Interviewer: The target is a histidine phosphatase family protein.

Target sequence: MRELILLRHAEATPHGKEGKDDRERKLTEHGKSEARAAGQWLAEHKVTYDRVLCSPSERTRETAALALGQIEPSYEDSIYDATVGDLYDLLDKHAGDERVVLVGHNPGIEQLVAFLVEGRSEDYRGMPPAGMARLVFDGPLEPGKAKLETFWSPPN

Starting minibinder: MPRFADLSLAEQKARFREEYELYLKAFERYLAGRAAGDPAYLDGERYIDYVEFFRSFAKRFAAFMRKE

Every structure and binding effect discussed here is a computational prediction, not a measurement.

What happens when the binder takes Tyr23Ser and Asp43Met together?

Designer: Predicted binding is far weaker. Tyr23, on helix 1, rests against target Thr83, Pro107 and Gln111 and hydrogen-bonds to the Val84 backbone. The binder's loop residue Asp43 pairs with target Arg8 and touches Pro129. The mutant cannot be placed reliably, and neither mutation can be blamed alone.

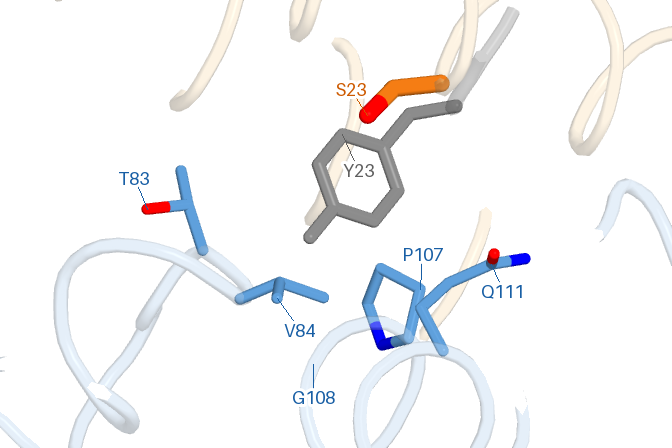
Tyr23Ser overlaid on the earlier pose, old side chain gray and new orange, with target residues including Thr83, Pro107 and Gln111 in blue. In every panel, a dashed line is a polar contact in that particular model; the text follows the consensus of the predictions, so the two can differ.

Interviewer: What about Arg46Asn with Ala63Glu, both on helix 2?

Designer: This mutant is predicted to bind better and becomes the incumbent. Position 46 trades a salt bridge with target Glu110 for a hydrogen bond and packing with Asn106, while position 63 has no lasting contact either way. A compact amide may fit better here, but the two effects aren't separated.

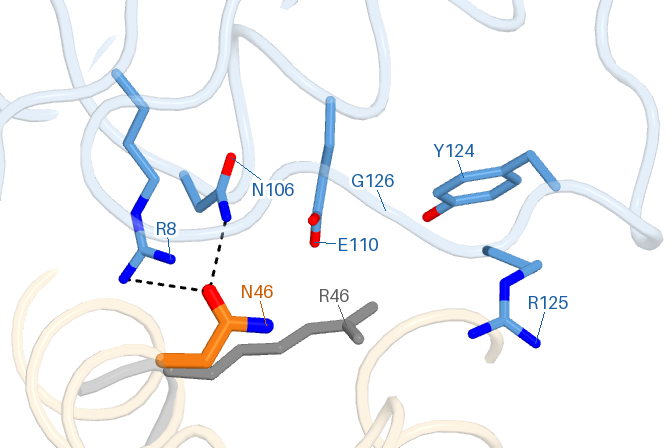
Arg46Asn near target Asn106 and Glu110.

Interviewer: And Pro2Ala, in the N-terminal loop?

Designer: Predicted binding is essentially unchanged, so proline stays. Neither residue engages the target steadily. Binder Tyr41 and Asn46 gain contacts with target Tyr124, without evident benefit.

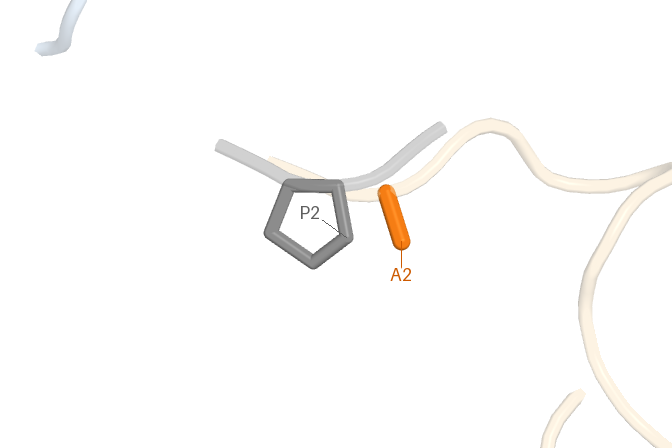
Pro2Ala, with no target residue close enough to draw.

Interviewer: How does Glu45Asp fare on helix 2?

Designer: It is predicted to bind about as well, and isn't kept. Glutamate touches target His9 and pairs with Arg25. Aspartate pairs with both Arg8 and Arg25 and hydrogen-bonds to the target's Ala12 backbone. Either acid seems to suit this basic patch.

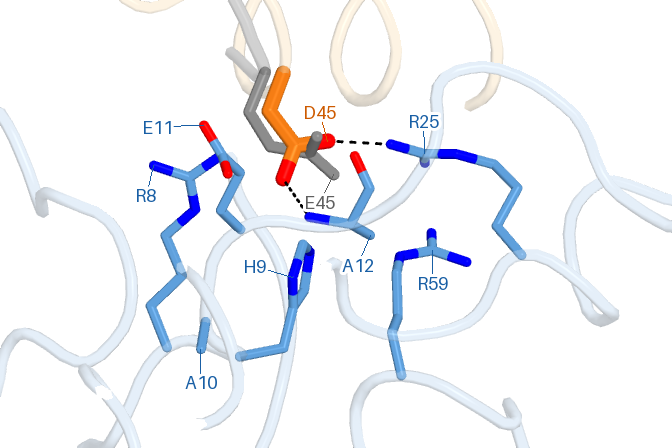
Glu45Asp among target Arg8, His9, Ala12 and Arg25.

Interviewer: What do Arg29Met and Arg60Gly do together?

Designer: They weaken predicted binding. On helix 1, Arg29 only grazes target Glu122 and Tyr124, and methionine just brushes Glu122. On helix 2, glycine removes Arg60's salt bridge to target Asp86 and may loosen the helix. That is a plausible cause, though neither mutation is tested alone.

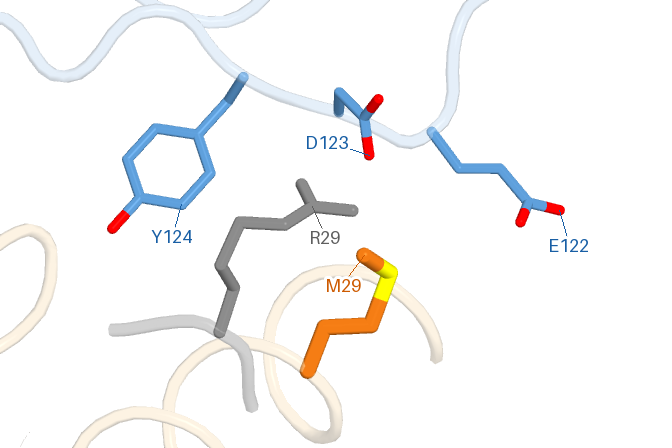
Arg29Met beside target Glu122 and Tyr124.

Interviewer: And Pro2Phe with Asn46Lys?

Designer: That pair is predicted to bind far worse. Phenylalanine hardly reaches target Asp89. Lysine gives up the hydrogen bond to target Asn106 for glancing contacts with Arg8, Glu110 and Gly126, and binder Asp43, Glu45 and Tyr50 each lose some packing. A long cation at 46 may unsettle its neighbours, although Pro2Phe could contribute.

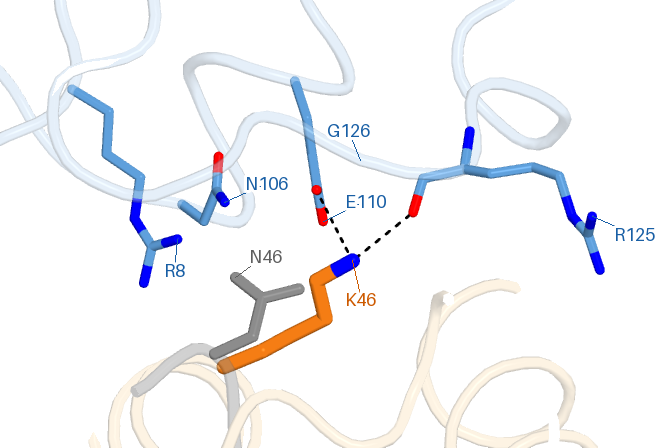
Asn46Lys near target Arg8, Asn106 and Glu110.

Interviewer: What comes of Asp49Ser on helix 2?

Designer: Predicted binding is much weaker. Asp49 forms salt bridges with target Arg8, Arg25 and Arg59 and a hydrogen bond with His9. With serine, no dependable binding arrangement emerges. A neutral hydroxyl presumably cannot replace a carboxylate amid so much positive charge.

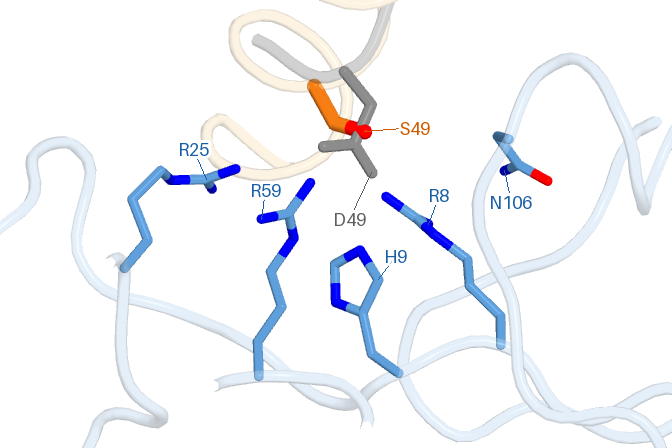
Asp49Ser overlaid on the earlier pose, with target Arg8, His9, Arg25 and Arg59.

Interviewer: How about Tyr20Lys on helix 1?

Designer: Predicted binding is stronger, making this the incumbent. Neither side chain keeps in touch with the target, so the contacts don't explain the gain.

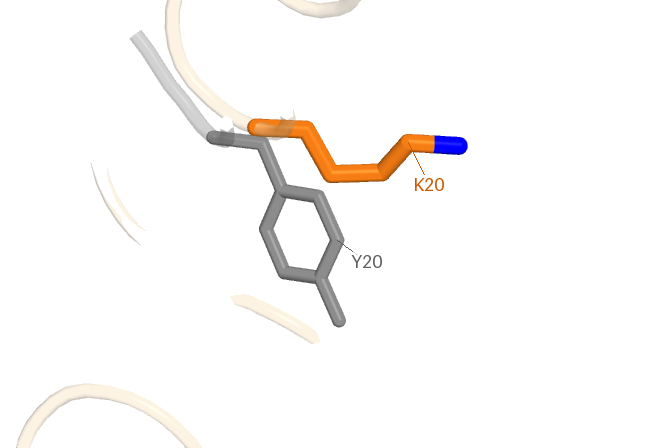
Tyr20Lys, with no target residue within drawing range.

Interviewer: And Phe4Lys, in the N-terminal loop?

Designer: The mutant is predicted to bind worse. Phe4's backbone hydrogen-bonds to target Asp89, which lysine only skims, and binder Arg3 loses its packing there too. Although lysine complements an acid's charge, the loop's shape may matter more.

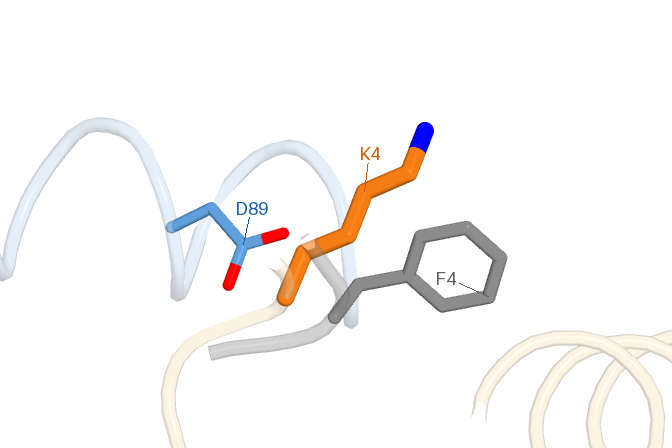
Phe4Lys beside target Asp89.

Interviewer: What about its neighbour, Arg3Tyr?

Designer: Weaker binding is predicted. Arginine lies against target Asp89, Asp92 and Lys93, forming a salt bridge with Asp92. Tyrosine keeps the other contacts but loses Asp92, suggesting that the charge pair matters.

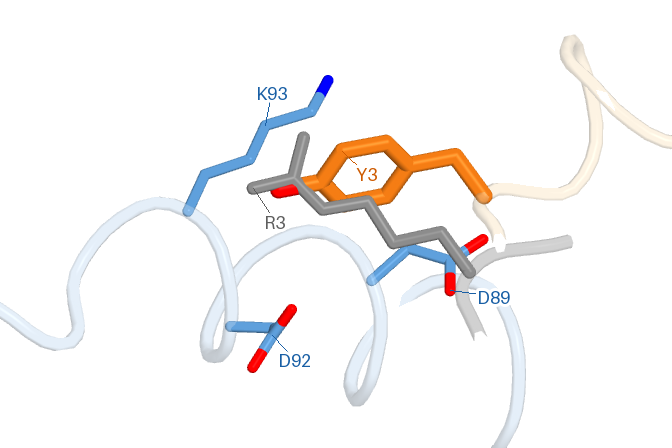
Arg3Tyr with target Asp89, Asp92 and Lys93.

Interviewer: What does Glu45Asp do now that the incumbent carries Lys20?

Designer: Again predicted binding holds level, and glutamate stays. Both acids reach target Arg25 and the Ala12 backbone. Aspartate adds a bridge to target Arg8 but gives up packing against His9 and Ala12, perhaps an even exchange.

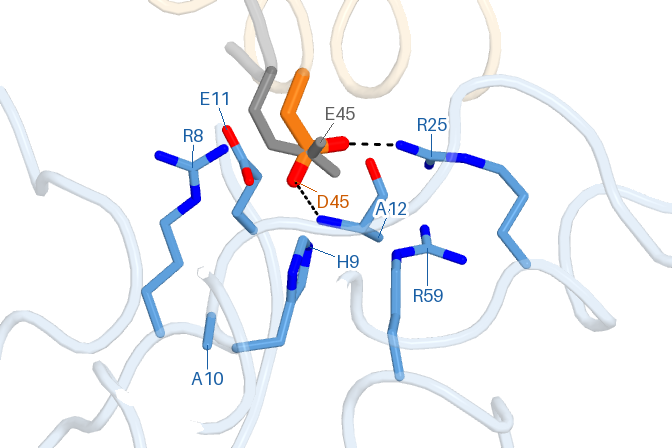
Glu45Asp with target Arg8, His9, Ala12 and Arg25.

Interviewer: And Tyr23Leu on helix 1?

Designer: It is predicted to bind much the same, so tyrosine remains. Leucine still meets target Pro107 and Gln111, but loses Thr83 and the hydrogen bond to the Val84 backbone. Hydrophobic bulk may therefore count for more here than the hydroxyl.

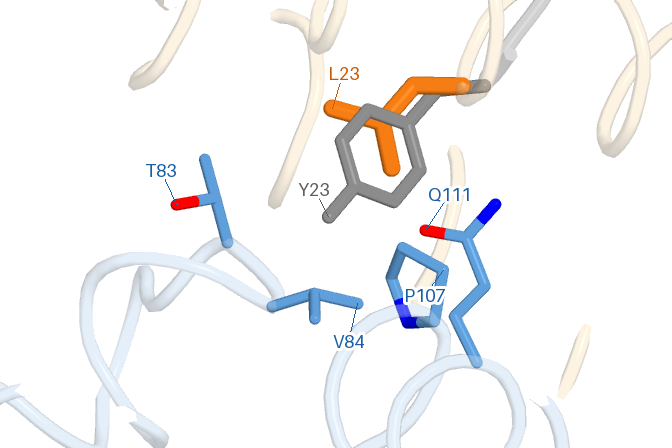
Tyr23Leu near target Thr83, Val84, Pro107 and Gln111.

Interviewer: How does Glu52Ile on helix 2 turn out?

Designer: Predicted binding weakens. Glu52 sits near the like charges of target Asp22 and Asp81, yet it packs against both and against Tyr80, to which it also hydrogen-bonds. Isoleucine retains only Asp22. The lost contacts apparently outweigh any relief from repulsion.

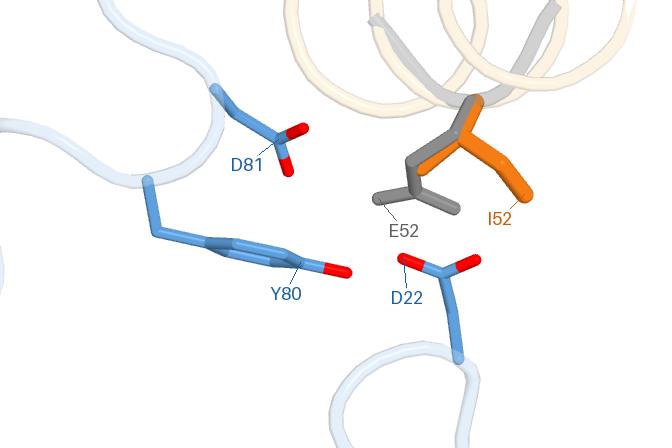
Glu52Ile among target Asp22, Tyr80 and Asp81.

Interviewer: And Phe64Val, farther along that helix?

Designer: It is predicted to bind better and takes over as the incumbent. Neither residue has a persistent target contact, so the interface offers no direct explanation.

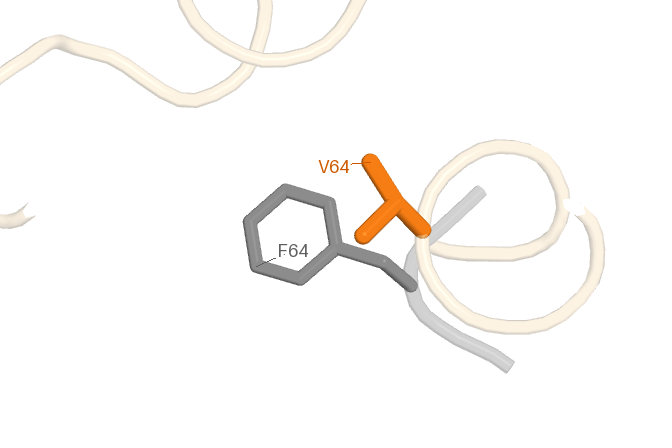
Phe64Val, with no target residue near enough to show.

Interviewer: What happens with Asn46Pro?

Designer: Far weaker binding is predicted. The hydrogen bond to target Asn106 disappears, with no stable contact replacing it, and binder Glu45 loses its bond to the target's Ala12 backbone. Proline lacks a hydrogen-bond donor and constrains the backbone, so it may also reshape this stretch of helix 2.

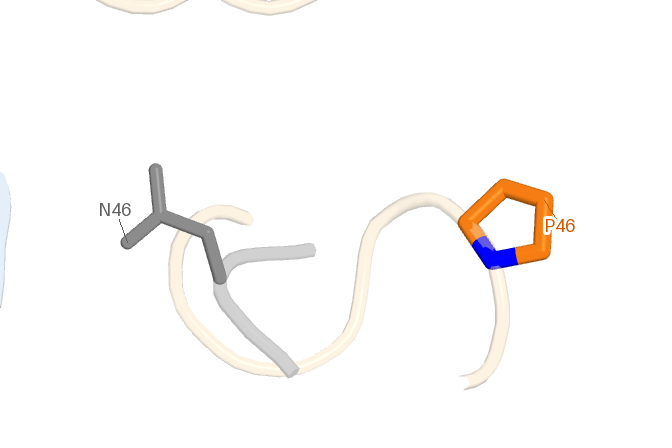
Asn46Pro, with the old binder overlaid on the new pose and no target residue close enough to draw.

Interviewer: What about Asp43Glu, in the loop between the helices?

Designer: This one is predicted to bind worse. Both acids pair with target Arg8 and touch Pro129, so those contacts don't explain it. The extra length may nudge helix 2, since binder Ile48 loses contact with target Arg25 while binder Glu45 gains new contacts.

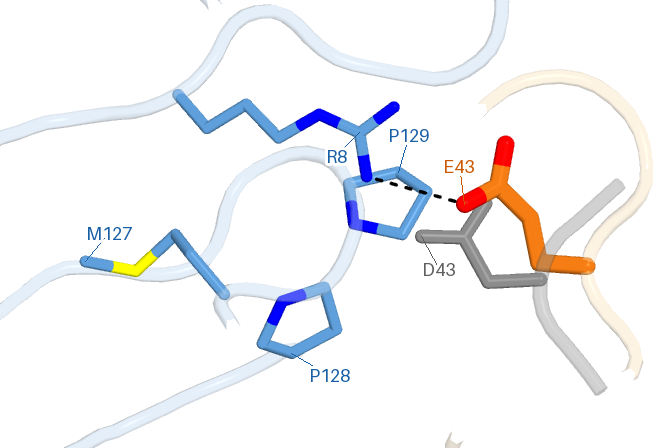
Asp43Glu beside target Arg8 and Pro129.

Interviewer: And Tyr23Leu combined with Asp43Ser?

Designer: Predicted binding is far weaker. Leucine now only brushes target Pro107 and Gln111, while serine loses both Arg8 and Pro129. Because Tyr23Leu alone is tolerated in an earlier incumbent, suspicion falls on the missing acid, though the mutations may act jointly.

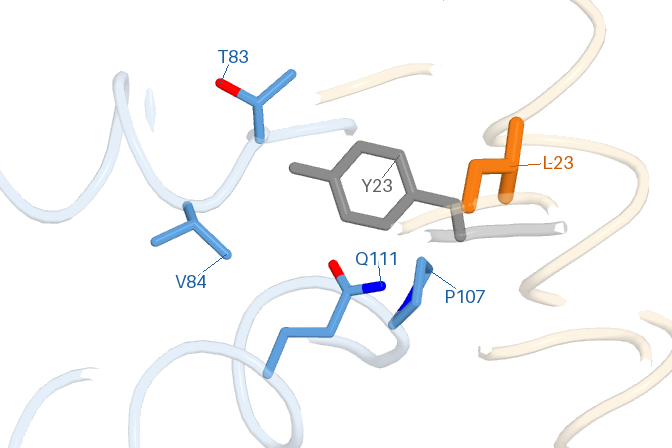
Tyr23Leu with target Thr83, Val84, Pro107 and Gln111.

Interviewer: How do Arg3Lys and Arg29Tyr fare?

Designer: Together they are predicted to bind worse. Lysine touches target Asp89 but misses the Asp92 salt bridge, and binder Phe4 loses its backbone bond to Asp89. Position 29 swaps a hydrogen bond to the target's Glu122 backbone for packing against Tyr124. Either change could be responsible.

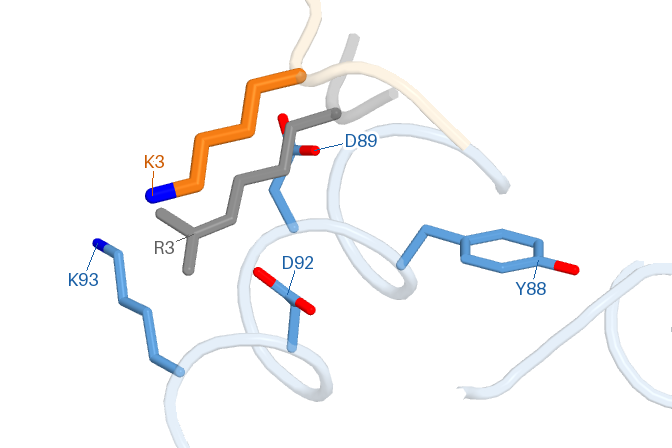
Arg3Lys near target Asp89 and Asp92.

Interviewer: And Ser56Asp on helix 2?

Designer: Predicted binding is about the same, so serine stays. Both residues lie against target Asp81. Aspartate puts a like charge beside it, which this spot seems to tolerate.

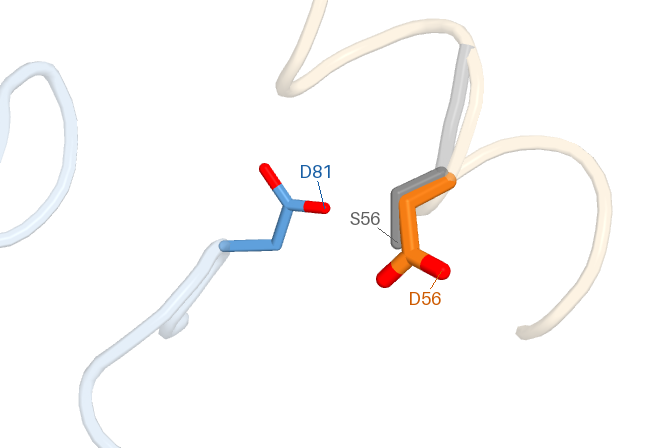
Ser56Asp beside target Asp81.

Interviewer: Which design comes out best overall?

Designer: The incumbent carrying Tyr20Lys, Arg46Asn, Ala63Glu and Phe64Val. It is predicted to bind far better than the start, with a confidently modelled interface. Of those mutated positions, only 46 contacts the target steadily.

Final sequence: MPRFADLSLAEQKARFREEKELYLKAFERYLAGRAAGDPAYLDGENYIDYVEFFRSFAKRFAEVMRKE

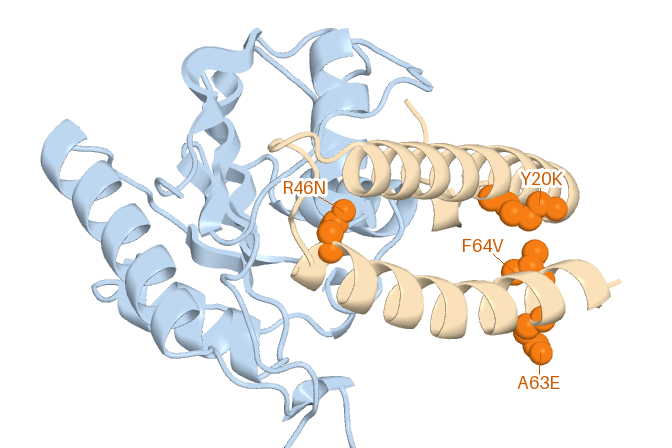
The final complex, target pale blue and binder pale orange, with side chains that differ from the start as orange spheres.

Interviewer: So what does this target want from a binder?

Designer: The predictions favor acids facing target Arg8, Arg25 and Arg59: on the binder, aspartate at 49, aspartate rather than glutamate at 43, and either acid at 45. Alongside them, they favor asparagine at 46, reaching target Asn106.

Elsewhere they favor tyrosine or leucine at 23 against target Pro107 and Gln111, arginine at 3 for target Asp92, phenylalanine at 4 with its backbone bonded to target Asp89, and glutamate at 52 beside target Tyr80. Binder Arg60 looks worth keeping for target Asp86, on less direct evidence. Binder Tyr50, Phe53 and Phe57 cover the target's Pro107 and Thr83 patch, though no mutant tests them.

The predictions argue against removing the acid at 49 or 52, probably also at 43, and against proline or possibly a long cation at 46. They also reward looking beyond direct contacts, as lysine at 20 and valine at 64 show.